Nanobody Design Against an Aryl-Sulfate Sulfotransferase

The target was an aryl-sulfate sulfotransferase from Alphaproteobacteria, possibly a single domain of it.

Target sequence: MKKRSVSIRGHRTSLSLEDPFWDELLLLANESGTSVAGLITEIDKNRQAGLSSAVRIFVLQTLKQKAAACRTVSGVTD

Starting nanobody, numbered sequentially: DVQLQESGGGLVQAGGSLRLSCAASGSISNFFALGWWRQAPGKEREFVARIYLVGLTHLADSVKGRFTISIDSAENTLALQMNRLKPEDTAVYYCFAGSGGSYWGQGTQVTVSS

Computed backbone of the complex, before any changes:
């Protein structure tokens, strides 16, 4: 687990996150057309828990939904 | 092979409202992120709003409190509700979808007269 400093609306915030979560967060930010700092800022605005926990939950939920979409065969002749 | 089609643009008086829609040829659940960007004449394309499939939303500061982004899963569409429109909101509005790549619609013109 590594501490990382990110700027959120001009305020520096420390984030402790395991590398697999961080690596996935980078990929998701690129796919959404934003920076990793921007994505964390968006997560922070809606969080109900600590920032690191909210980021982990976001990554997990996103991956679960992407996996479910991949398993949908008939409706995904996309 | 994703096709995005915007609708709902037009001419409106300042203070008025418009609702933009974006229809996708495939299931909207295939996209991690969906959004709206806009481009005014002579300006670079700028971010307006983004919604993630998991429900998080983000709005540009210039439109907060006036615009709302939503997904209608039953209609398989992305929507942008624009209220209290200002002349500076005049632009071509583009639908965006992201998942392993970036996909853009053709754009719909929104014109806000004083």
């Amino acid at each position: 687990m590594k501490k990382r400093s990110v700027s959120i609306r001009g305020h520096r915030t420390s984030l402790s996150l395991e590398d697999p979560f961080w690596d996935e967060l980078l990929l998701l930010a690129n796919e959404s057309g934003t920076s990793v700092a921007g994505l964390i800022t968006e997560i922070d605005k809606n969080r109900q828990a600590g920032l690191s926990s909210a980021v982990r939950i976001f990554v997990l939920q996103t991956l679960k939904q992407k996996a479910a979409a991949c398993r949908t065969v008939s409706g995904v002749t996309d | 092979d994703v096709q995005l089609q915007e609708s709902g643009g037009g001419l409106v008086q300042a203070g008025g409202s418009l609702r933009l829609s974006c229809a996708a040829s495939g299931s909207i659940s295939n996209f991690f992120a969906l959004g709206w960007w806009r481009q005014a004449p002579g300006k670079e394309r700028e971010f307006v709003a983004r919604i993630y499939l998991v429900g998080l939303t983000h709005l540009a500061d210039s439109v907060k409190g006036r615009f709302t982004i939503s997904i209608d899963s039953a209609e398989n569409t992305l929507a942008l509700q624009m209220n209290r429109l200002k002349p500076e909101d005049t632009a071509v509005y583009y639908c965006f979808a992201g998942s392993g790549g970036s996909y853009w619609g053709q754009g719909t013109q929104v014109t806000v007269s004083s």

All structures and binding outcomes here were computed; none was measured.

1. The first candidate carried N30->H in the binder's CDR1. The starting design, our initial incumbent, had no reliable pose, so N30's contacts were unknown. Taken alone, the mutation was predicted to leave binding about the same. The pose stayed uncertain, and the incumbent was kept.

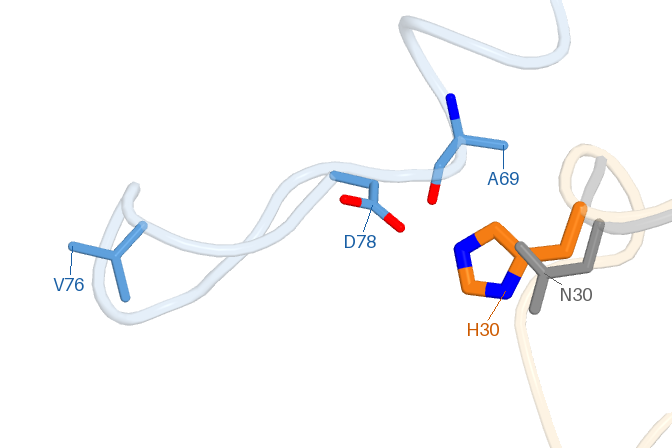
N30->H with target A69, V76 and D78, showing the old side chain in gray, the new in orange and target residues in blue. In every panel, a dashed line is a polar contact in that particular model; only those that persist from model to model count as bonds in the text.

2. A33->V enlarged another CDR1 residue with unknown contacts. This candidate was predicted to bind far more avidly and became the incumbent. A credible pose emerged with V33 against target S32, perhaps because the branched side chain filled space that alanine left empty.

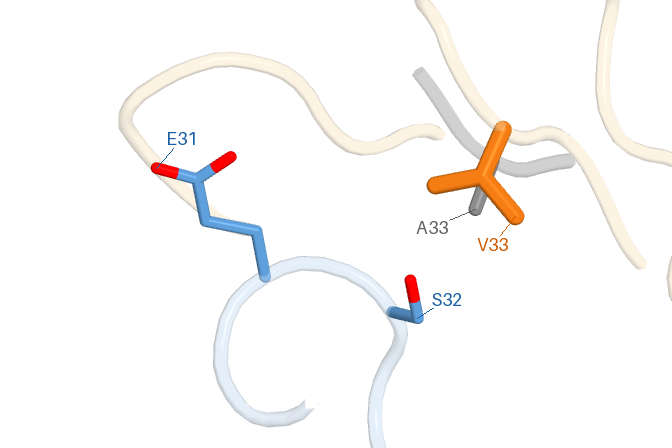
A33->V with target E31 and S32.

3. R50->Y replaced a CDR2 arginine that formed a salt bridge with target E42, packed against target T34 and hydrogen-bonded to the backbone of target S32. The modelled binder now bound far less readily and was dropped. No dependable pose remained, plausibly because tyrosine could not supply the positive charge.

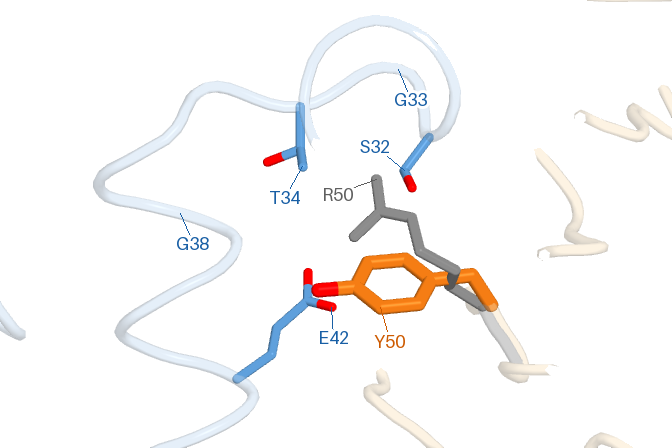
R50->Y overlaid on the incumbent's pose, with target S32, T34 and E42.

4. V54->E changed a CDR2 valine resting against target F58 and Q61. The prediction left the incumbent as much the better binder. The candidate had no settled pose, probably reflecting the cost of burying a carboxylate beside an aromatic ring.

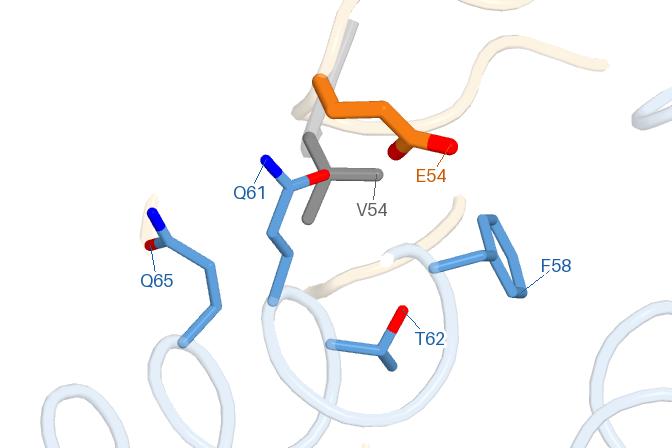
V54->E with target F58 and Q61.

5. L53->Q altered the neighboring CDR2 leucine, which packed against target Q65. On its own, it was predicted to tighten binding, and the candidate became the incumbent. Q53 still lay against Q65, while the backbone of binder F31 lost its hydrogen bond to that residue. An amide may suit this polar neighbor, but the contacts did not explain the gain.

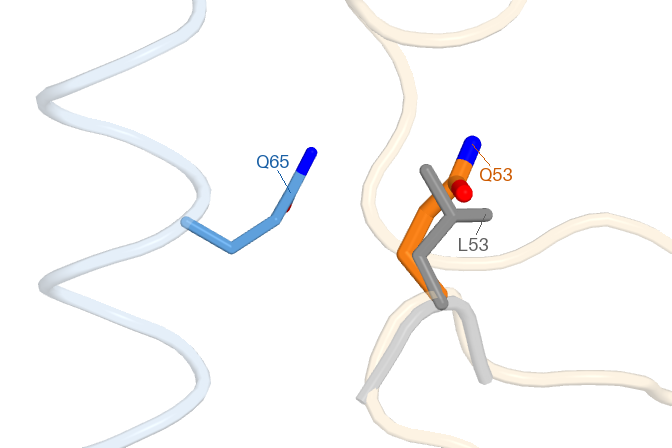
L53->Q with target Q65.

6. V33->D put an acid in place of the CDR1 valine touching target S32. The candidate was expected to bind far less avidly and was discarded. Its pose was unresolved, suggesting that this site favored a nonpolar group, especially with acidic target E31 nearby.

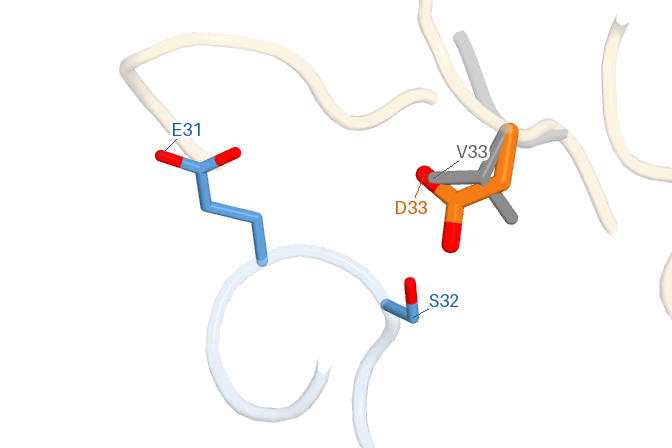
V33->D overlaid on the incumbent's pose, with target E31 and S32.

7. S29->H and F32->H in CDR1 came with R50->G in CDR2. The backbone of S29 had hydrogen-bonded to target Q65, and F32 had nestled among target L28, E31, T62 and K66. R50 had paired with target E42 and bonded to the backbone of target S32 and G33. Predicted binding fell sharply, so the incumbent stayed. No trustworthy pose survived; losing R50 may have sufficed, but the mutations could not be separated.

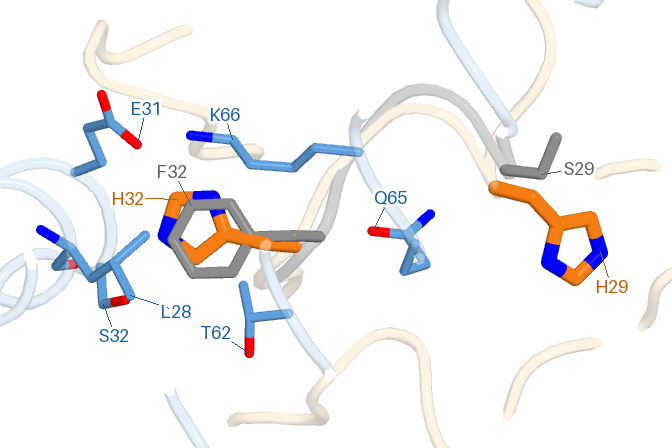
F32->H and S29->H overlaid on the incumbent's pose, with target L28, E31, T62, Q65 and K66.

8. Y52->A removed a CDR2 ring that packed against target L39, E42 and F58 and hydrogen-bonded to E42. The incumbent remained the better predicted binder by a wide margin. The candidate could not be placed reliably, presumably because alanine offered neither the broad surface nor the hydroxyl.

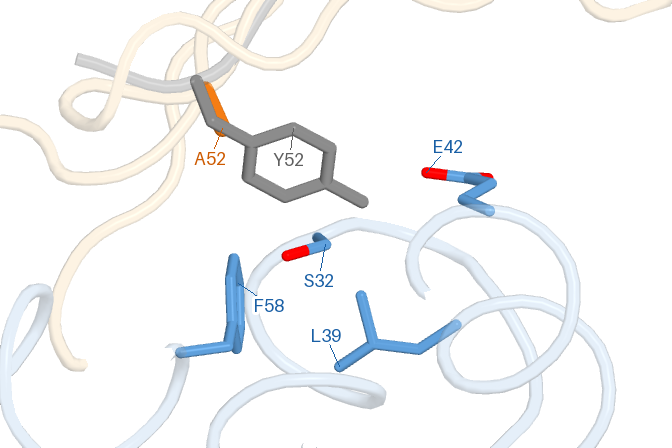
Y52->A overlaid on the incumbent's pose, with target L39, E42 and F58.

9. This candidate combined S29->M, H58->R and F96->H, one in each CDR. S29 had its backbone bond to target Q65, H58 touched target E42 and hydrogen-bonded to target K45, and F96 lay against target S32. Together, the mutations were predicted to weaken binding and were dropped. M29 and H96 kept the old contacts. R58 gained a salt bridge with E42 but sat near positively charged K45. Repulsion may have contributed, though no mutation was isolated.

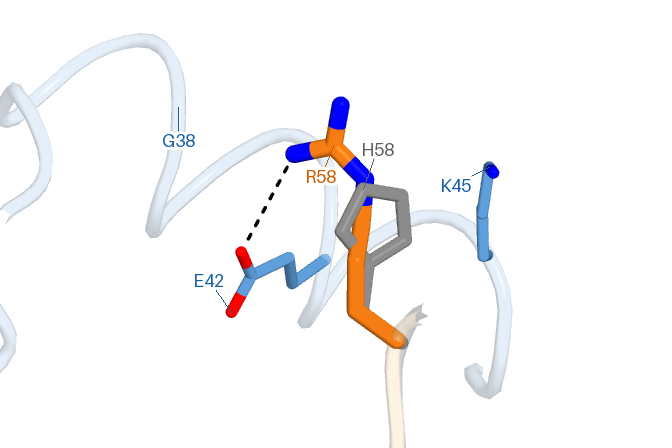
H58->R with target E42 and K45.

10. R50->N shortened and neutralized the CDR2 residue paired with target E42. The candidate was predicted to bind far less avidly and was set aside. N50 still bonded to the backbone of target S32, but the salt bridge was gone. Binder Y52 also lost hold of E42, and binder G100 lost its backbone bond to target E31. Arginine's reach and charge thus seemed to organize the surrounding interface.

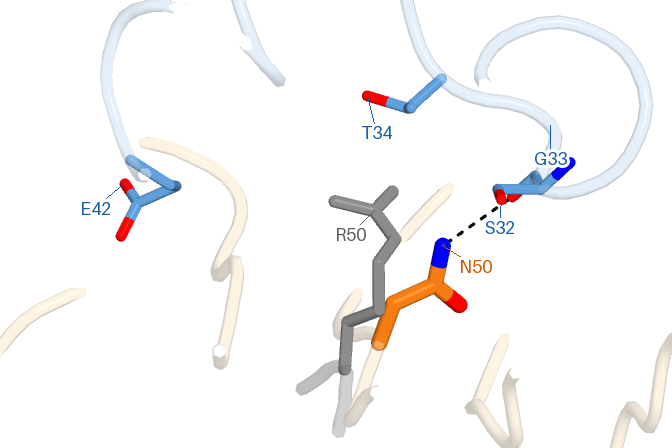
R50->N with target S32, G33, T34 and E42.

11. V54->S placed a small polar residue where CDR2 met target F58 and Q61. The modelled binder now bound less readily, and the incumbent stood. S54 touched F58 but no longer Q61, and new packing elsewhere did not compensate. Since glutamate had also fared poorly, valine's nonpolar bulk probably mattered.

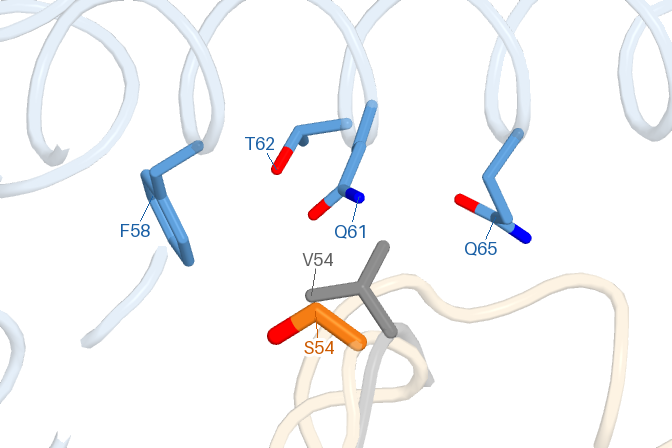
V54->S with target F58 and Q61.

12. H58->V replaced the CDR2 histidine that touched target E42 and hydrogen-bonded to target K45. The candidate roughly matched the incumbent in predicted binding and was not adopted. V58 kept the E42 packing without the K45 bond, suggesting that bond was dispensable.

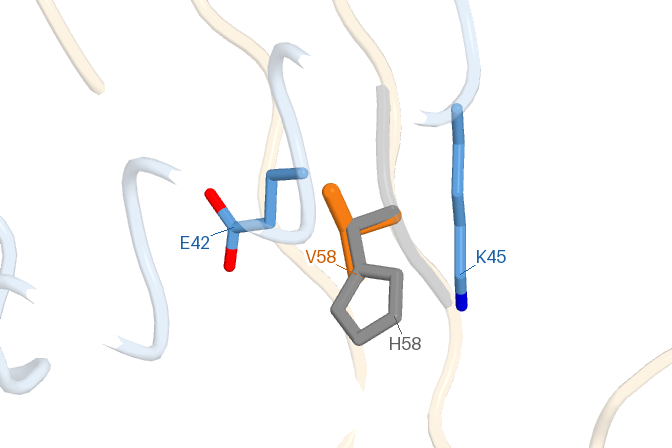
H58->V with target E42 and K45.

13. S29->D in CDR1 accompanied Y52->G and V54->G in CDR2. The old residues had contacted target Q65 (through S29's backbone), target L39, E42 and F58 (Y52), and target F58 and Q61 (V54). Jointly, the mutations were predicted to weaken binding greatly and were rejected. No firm pose remained. The glycines were plausible causes, since trimming either side chain had already been costly.

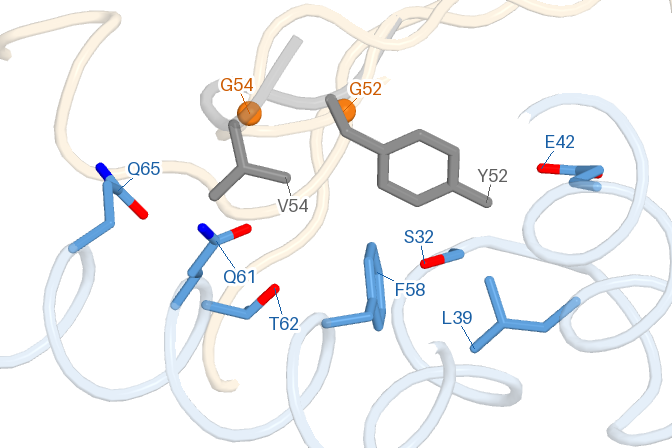
Y52->G and V54->G overlaid on the incumbent's pose, with target L39, E42, F58 and Q61.

14. S29->D was then tried alone, at the CDR1 position whose backbone bonded to target Q65. This candidate was expected to bind about as well as the incumbent, which was retained. D29 preserved the bond, which needed no particular side chain. That pointed further toward the glycines in the previous candidate.

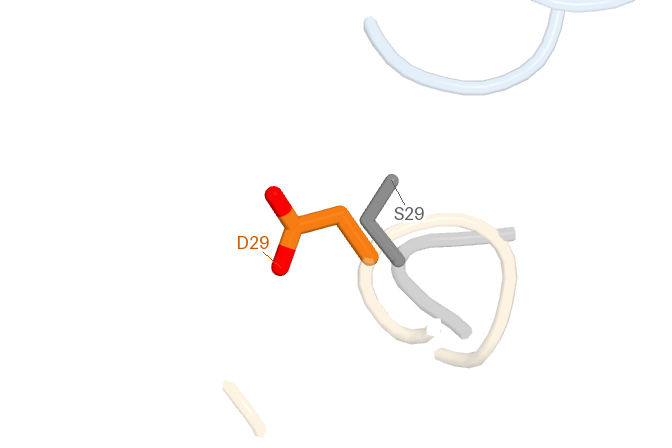
S29->D, with no target residue close enough to be drawn.

15. F32->Y added a hydroxyl to the CDR1 ring lying among target L28, E31, T62 and K66. Computed binding dropped steeply, and the incumbent stayed. Yet Y32 kept that packing and added hydrogen bonds to E31 and the L28 backbone. The contacts did not explain the loss; crowding or the cost of stripping water from the hydroxyl may have outweighed the new bonds.

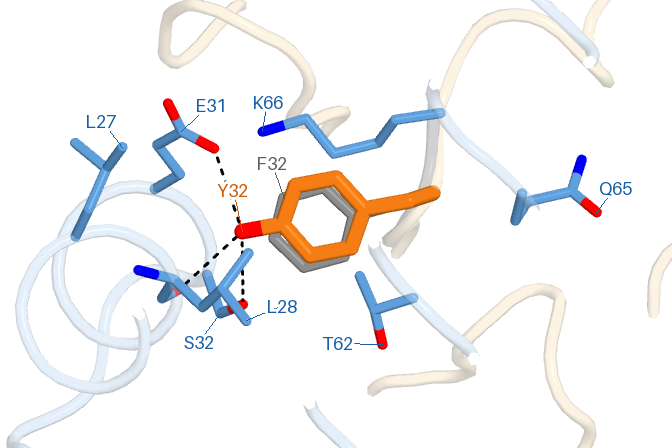
F32->Y with target L28, E31, T62 and K66.

16. S102->Q lengthened a CDR3 residue that only grazed target N30 and E31. The candidate outperformed the incumbent in predicted binding and replaced it. Q102 hydrogen-bonded to the backbone of target N30 and packed against E31, apparently spanning a gap that serine could not. Binder framework residue W37 also met target G33, but it had done so in several discarded candidates.

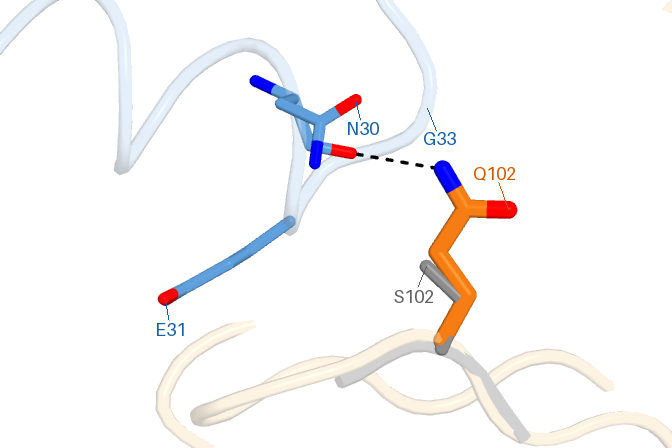
S102->Q with target N30, E31 and G33.

17. F31->L, H58->S and S99->N changed CDR1, CDR2 and CDR3, respectively. F31 had brushed target Q65, H58 had packed against target E42, and S99 had skimmed target E31 and K66. Together, they were predicted to tighten binding, giving a new incumbent. L31 remained marginal, S58 hydrogen-bonded to E42, and N99 hydrogen-bonded to K66. Binder N30 and F32 gained packing with target A69 and F58, respectively, while Q102 lost its packing with target E31. The new bonds may have helped, but no single mutation could be credited.

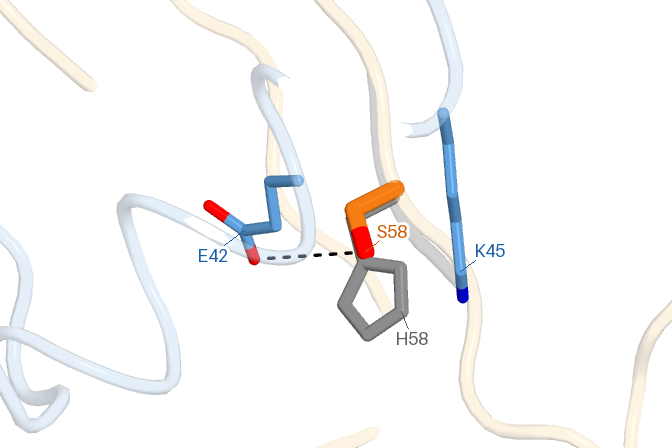
H58->S with target E42 and K45.

The best design carried F31->L, A33->V, L53->Q, H58->S, S99->N and S102->Q. It had a confidently modelled interface and was predicted to bind far better than the starting nanobody.

Final sequence: DVQLQESGGGLVQAGGSLRLSCAASGSISNLFVLGWWRQAPGKEREFVARIYQVGLTSLADSVKGRFTISIDSAENTLALQMNRLKPEDTAVYYCFAGNGGQYWGQGTQVTVSS

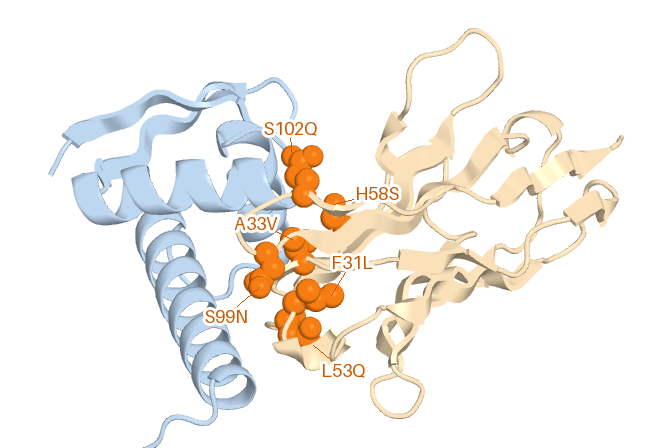
The final complex, with the target in pale blue, the binder in pale orange and side chains differing from the start as orange spheres.

For this largely helical site, the predictions favored a core built on CDR1 and CDR2. Binder R50 supplied a long, positive side chain for target E42 and the backbone around target S32. Binder Y52 provided a ring against target L39 and F58, plus a hydroxyl for E42. Compact nonpolar valines suited binder positions 33 and 54, facing target S32 and F58, respectively. Phenylalanine suited binder position 32, beside target L28 and T62.

Around that core, the predictions favored neutral polar residues: glutamine at binder positions 53 and 102 and, with less certain individual value, serine at 58 and asparagine at 99. Binder positions 29 and 58 tolerated some variation. The predictions disfavored replacing R50, trimming Y52, putting acids at 33 or 54, using serine at 54, and adding a hydroxyl to F32, even when it made extra hydrogen bonds.